Q: What chemical problem does this site on a Xanthomonas adhesin pose?

A: It lies largely on strands, where acidic and basic side chains mingle with tyrosines and small residues. A helical minibinder has to cover the nonpolar patches while accommodating the charges between them. Every structure and effect described here is computed, not measured.

Q: These are the sequences.

Target: MKIYKKSVVACALFSIAGAGNCGIGENSWFFMPLEKVTYDFTAGEEHMGLETGCDFFAPGNIFFAITYSGTPAAEKRVYVETDDPRNVTYDKAAKTFYVTNPKRMAIGLPYGGTYTIKNRSLATIKGTNCDAGFY

Starting binder: SEKDEEIVEELEKALRYVAVRSEDRKVRKMAFKILIEVKKYGLSLKETKEAIRELAKYVKSEKIKEVMERKLAL

Predicted starting complex, target first:
């Protein structure tokens, strides 16, 4: 089973969480309240980025910030898309996408960048029915 | 060619659109898998268009079909 190298078992701090991975997983996402997870795709000969997306079923409690930094090529290709484009706003000065209450979201995190995903809410965010692929 | 790469990038946008907008989970998964293969294997313009045409056979939404056809015409 392939596991993202940046995922850690920080969720083990909560005995009932039992998630094993915090952040983006192959089949599910799990972000503790206010949790930030950083993915560094700037090194290695594999030249791999990540495409991933999930369903979300807790409307009113899902707030993400996705911040990026990288080469011009990576920054041109990073994306955040949702089922309703009104659920995403972009702050160019901060290089940050703000996402509010998506039903479905997909993100592209190309090789050459470092990406921080933050749960901005006081609730746990779980993504289900996820897809993921390295390229 | 540089033009082909630009068109493939536009076709990737169609795949992303289907991957989040389709009400049919099987269609969403297919779109996402194609998107990954385009990027991982560097599919040619012809290969990418062929994959999107195959996906379109399963799309029932007329709005989504229109988006796909507009991009395929590039």
């Amino acid at each position: 089973m392939k596991i993202y190298k940046k995922s850690v078992v920080a969720c083990a701090l909560f005995s009932i969480a039992g998630a094993g991975n915090c952040g983006i997983g192959e089949n599910s996402w799990f972000f503790m309240p206010l949790e930030k997870v950083t993915y560094d795709f700037t090194a290695g000969e594999e030249h791999m980025g990540l495409e991933t997306g999930c369903d979300f079923f807790a409307p009113g409690n899902i707030f993400f910030a996705i911040t990026y930094s990288g080469t011009p090529a990576a920054e041109k290709r990073v994306y955040v898309e949702t089922d309703d484009p009104r659920n995403v706003t972009y702050d160019k000065a901060a290089k940050t996408f703000y996402v509010t209450n998506p039903k479905r979201m997909a993100i592209g995190l190309p090789y050459g960048g470092t990406y921080t995903i933050k749960n901005r809410s006081l609730a746990t965010i779980k993504g289900t029915n996820c897809d993921a692929g390295f390229y | 060619s540089e033009k082909d790469e630009e068109i493939v990038e536009e076709l990737e946008k169609a795949l992303r659109y289907v991957a989040v907008r389709s009400e049919d989970r099987k269609v969403r998964k297919m779109a996402f898998k194609i998107l990954i293969e385009v990027k991982k294997y560097g599919l040619s313009l012809k290969e990418t268009k062929e994959a999107i045409r195959e996906l379109a056979k399963y799309v029932k939404s007329e709005k989504i079909k229109e988006v796909m056809e507009r991009k395929l015409a590039l």

What comes of changing the binder's R to W at position 16 and K to N at position 39?

A: The pair is predicted to weaken binding greatly, and no reliable pose emerges. R16, in helix 1, lay against the target's Y79 and E81, while K39, in helix 2, formed a salt bridge with its E51. Tryptophan's bulk or the lost charges could be responsible.

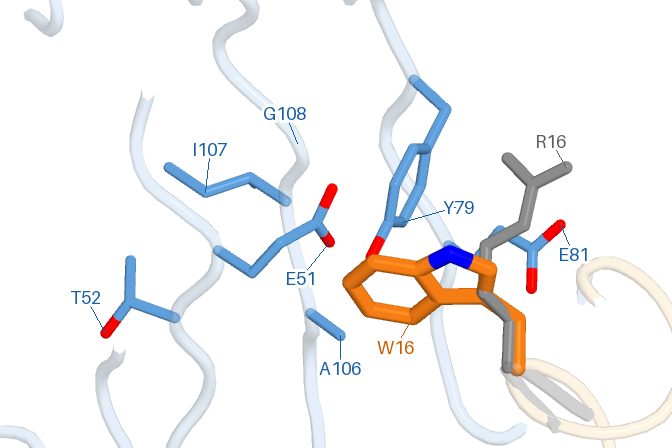
R to W at position 16, overlaid on the earlier pose near target Y79, E81 and A106, with the old side chain gray, the new orange and target residues blue. Each close-up shows one of several predicted models, with close polar atoms joined by dashes; the text counts only contacts that most of the models share.

Q: And E to R at position 12, in helix 1?

A: The modelled interaction gets stronger, making this mutant the current lead. E12 paired with the target's R77, whereas R12 pairs with its E51, which binder K39 releases. Binder R16 also gains a salt bridge to E81. The charge reversal seems to give helix 1 a better hold on these acids.

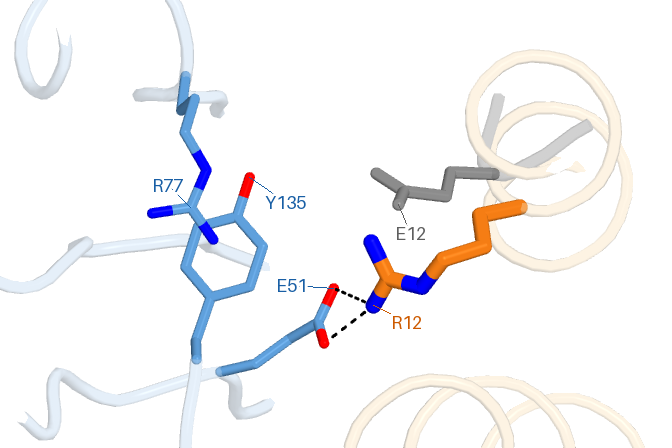
E to R at position 12, with target E51, R77 and Y135.

Q: Building on that, what about R to M at position 16?

A: It comes out far behind in the prediction. Methionine still rests on the target's Y79 but loses both packing and charge pairing with E81. A nonpolar chain probably suits this acidic neighborhood poorly.

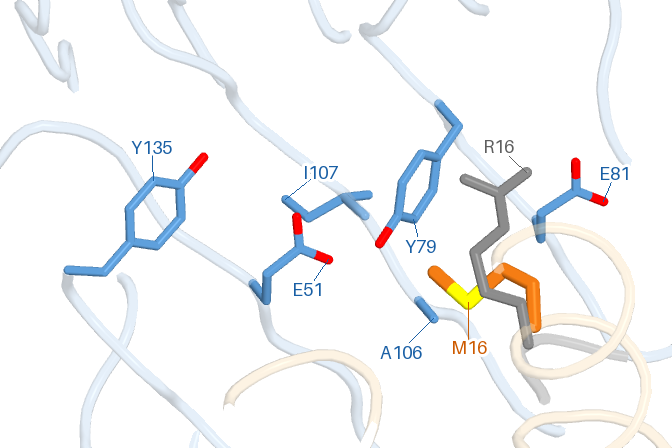
R to M at position 16, with target E51, Y79 and E81.

Q: R to L at position 16, with R to K at position 28?

A: This is predicted to be very damaging. Leucine touches the target's Y79 and E81 but cannot form a salt bridge, and binder V20 loses its hydrogen bond to the R104 backbone. K28, in helix 2, keeps arginine's contacts with target D55 and R104. That points toward leucine, though the mutations are not separated.

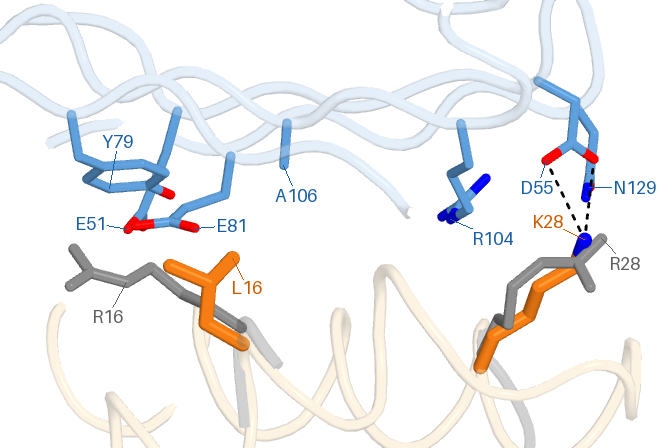
R to L at position 16 and R to K at position 28, with target D55, Y79, E81 and R104.

Q: Y to R at position 17, with F to M at position 32?

A: Together they are predicted to strengthen binding, and both carry forward. In helix 1, R17 only grazes the target's E81, as tyrosine did. In helix 2, M32 keeps phenylalanine's packing on target E51, T52 and D131 but leaves G53. Binder V20 gains packing on E81 and R104, while R16 loses its salt bridge. These contacts offer no clear explanation.

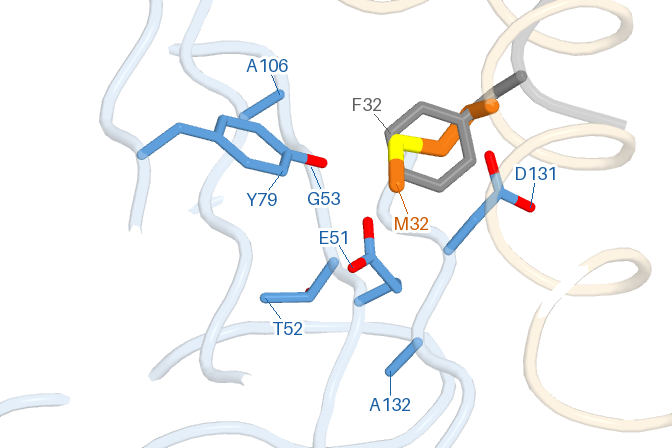
F to M at position 32, with target E51, T52, G53 and D131.

Q: R to H at position 16, with R to K at position 25?

A: This mutant comes out ahead in the prediction and becomes the current lead. H16 retains the target's Y79 and E81, adds packing on A106 and I107, and hydrogen bonds to E51. Binder E9 and R12 gain contacts with Y79. K25, in helix 2, gives up arginine's hydrogen bond to target N129 and hardly reaches it. Histidine's compact polar ring plausibly fits well, but the credit belongs to the pair.

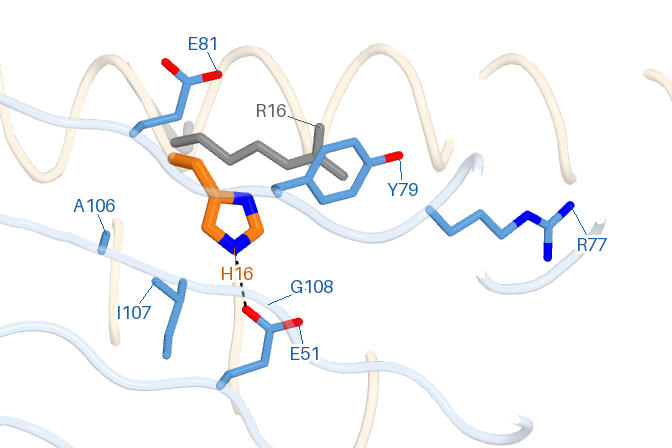
R to H at position 16, with target E51, Y79, E81, A106 and I107.

Q: R to L at position 21, with L to Q at position 35?

A: The modelled interaction gets much weaker, with no dependable pose. R21, in helix 1, paired with the target's E81 and lay on D83 and P85, while L35, in helix 2, merely brushed E51. Removing a positive charge from beside those acids is the likelier cause.

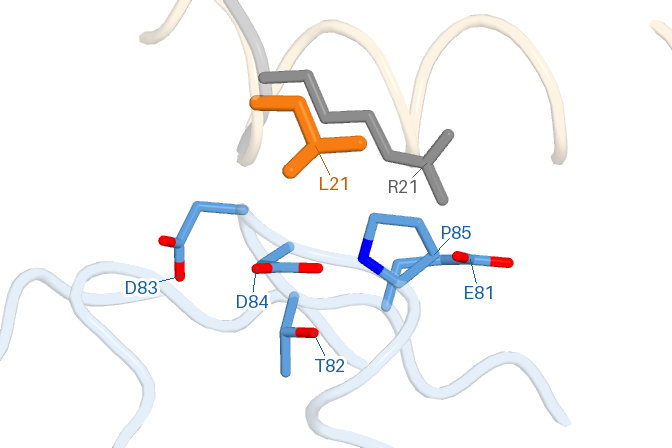
R to L at position 21, overlaid on the earlier pose near target E81, D83 and P85.

Q: E to N at position 5, with R to L at position 12?

A: Binding is predicted to weaken sharply, and the binder's placement becomes uncertain. E5, in helix 1, had little contact with the target's R77. R12 packed on Y79 and paired with E51, so leucine's inability to make that salt bridge may matter more.

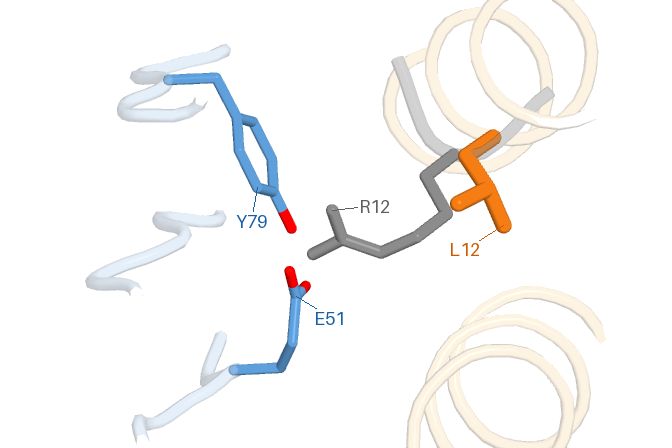
R to L at position 12, with target E51 and Y79.

Q: E to A at position 23, with L to E at position 35?

A: The mutant falls far behind in the prediction, without a trustworthy pose. E23, in the loop between the helices, had no stable target contact. E35 could be repelled by the target's E51, which leucine skimmed, but that is conjecture.

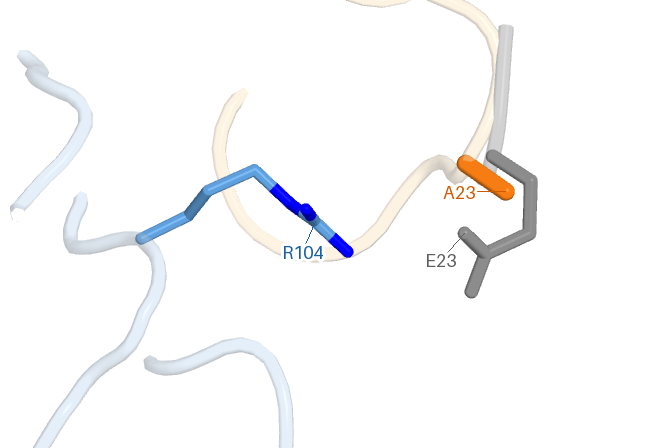
E to A at position 23, overlaid on the earlier pose near target R104.

Q: R to K at position 12, with S to D at position 22?

A: These are predicted to be highly damaging, leaving the pose unresolved. Lysine keeps the charge but may not reproduce arginine's reach to the target's E51 and packing on Y79. Alternatively, aspartate could disturb the loop, where S22 just touched target R104.

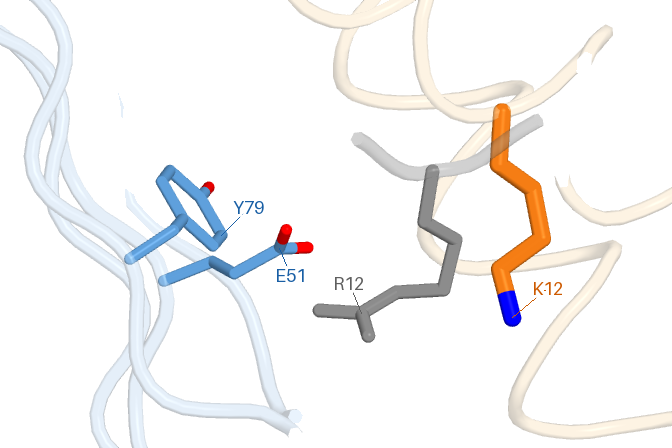
R to K at position 12, with target E51 and Y79.

Q: K to Y at position 40, in helix 2?

A: The modelled interaction gets far weaker, and no convincing pose remains. K40 lay against the target's Y135. A rigid ring may fit there less readily than a flexible, charged chain.

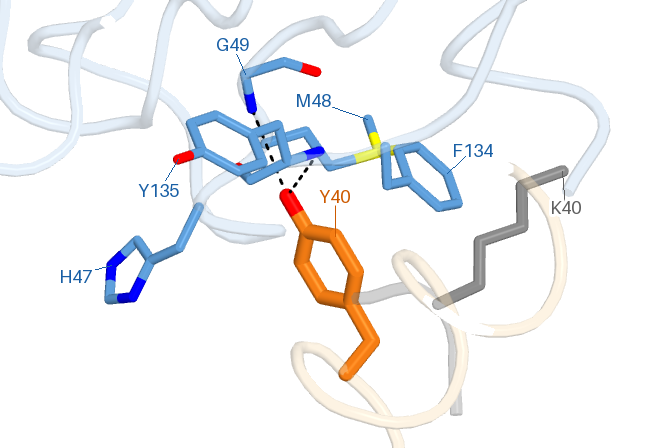
K to Y at position 40, with target F134 and Y135.

Q: M to Y at position 32, with K to I at position 40?

A: The pair is predicted to weaken binding severely and yields no settled pose. M32 covered the target's T52, G53 and D131, and K40 met Y135. Phenylalanine was accommodated at 32 earlier, so the trouble may be tyrosine's hydroxyl or the loss of lysine, rather than the ring.

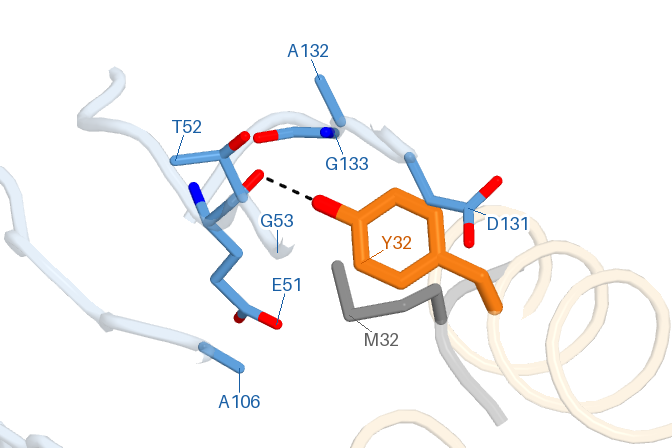
M to Y at position 32, with target T52, G53 and D131.

Q: E to Y at position 23?

A: It comes out far behind in the prediction, with its placement in doubt. E23 had no lasting target contact, so the contacts don't explain this. Its charge may help shape the loop or offset the target's nearby R104.

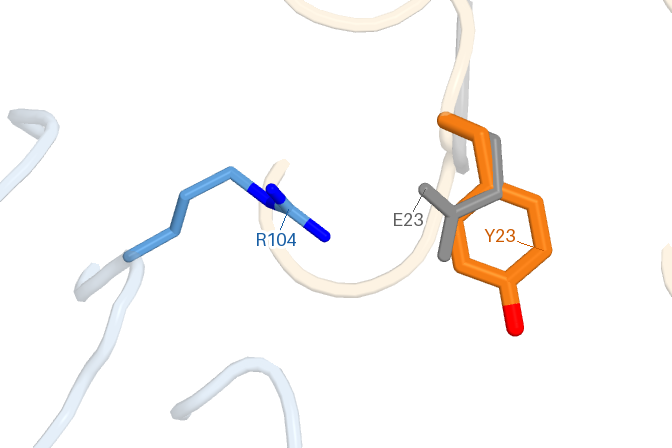
E to Y at position 23, overlaid on the earlier pose near target R104.

Q: R to K at position 21 alone?

A: The modelled interaction gets weaker. Lysine hydrogen bonds to the backbone of the target's D83 but loses arginine's salt bridge to E81 and packing on D83 and P85. Charge alone seems insufficient, since arginine's broad tip can span more neighbors.

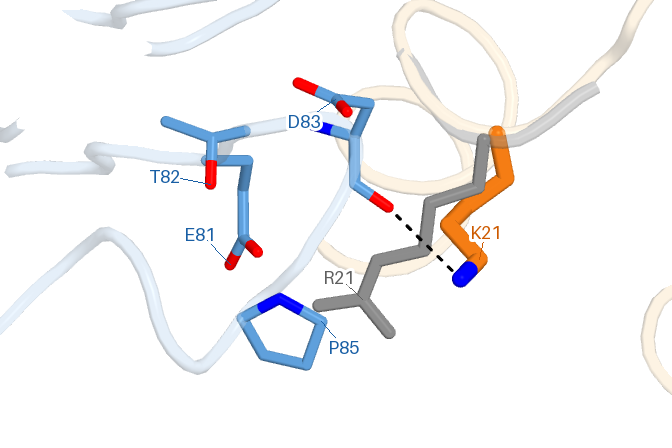
R to K at position 21, with target E81, D83 and P85.

Q: E to A at position 9, with R to T at position 21?

A: This is predicted to be very damaging, and no credible pose forms. E9, in helix 1, packed on the target's R77 and hydrogen bonded with Y79. Alanine lacks its carboxylate, and threonine lacks the reach and charge R21 offered E81. Either loss could matter.

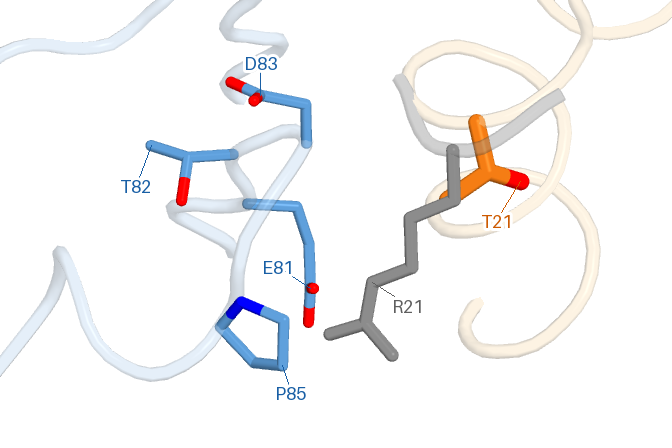
R to T at position 21, with target E81, D83 and P85.

Q: R to K at position 21, with K to T at position 29?

A: Binding is predicted to weaken greatly, more than with K21 alone. K21 again meets the target's D83 and misses E81. In helix 2, K29 formed a salt bridge with target D131 and a hydrogen bond to the N129 backbone, whereas threonine scarcely reaches D131. The further drop suggests that K29 contributes.

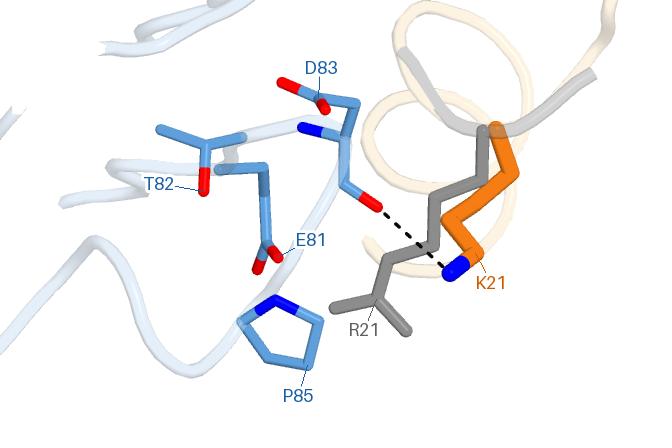
R to K at position 21, with target E81, D83 and P85.

Q: Which design is best overall?

A: The one carrying R12, H16, R17, K25 and M32. It comes out far ahead of the start in the prediction, with a confidently modelled interface.

Final binder: SEKDEEIVEELRKALHRVAVRSEDKKVRKMAMKILIEVKKYGLSLKETKEAIRELAKYVKSEKIKEVMERKLAL

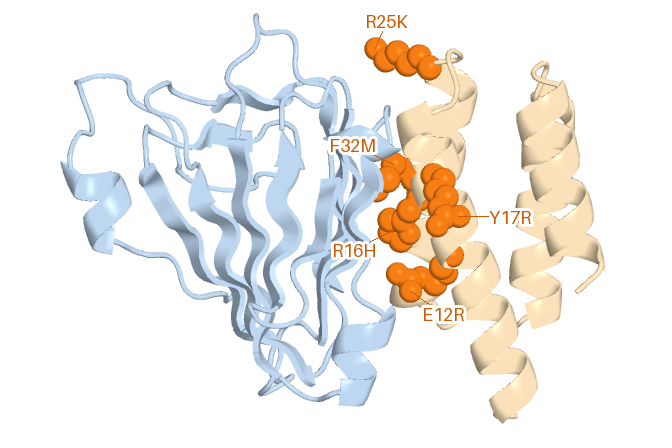
The final complex, with the target pale blue, the binder pale orange and side chains that differ from the start as orange spheres.

Q: What does this target want from a binder?

A: On helix 1, the predictions favor arginine at 12 for the target's E51 and arginine at 21 for its E81, which binder R17 also pairs with in the final model. Between them, they favor a polar residue at 16, with histidine in the best design. Binder E9 holds target Y79, and V20 nestles among E81 to D83 and R104 to A106, though V20 is never varied.

On helix 2, they favor lysine at 29 for target D131 and lysine at 40 against Y135, with methionine at 32 covering T52 and G53.

They disfavor methionine or leucine at 16, shorter replacements for the arginines at 12 and 21, and tyrosine at 23 or 40. Several of these preferences rest on paired mutations and remain tentative.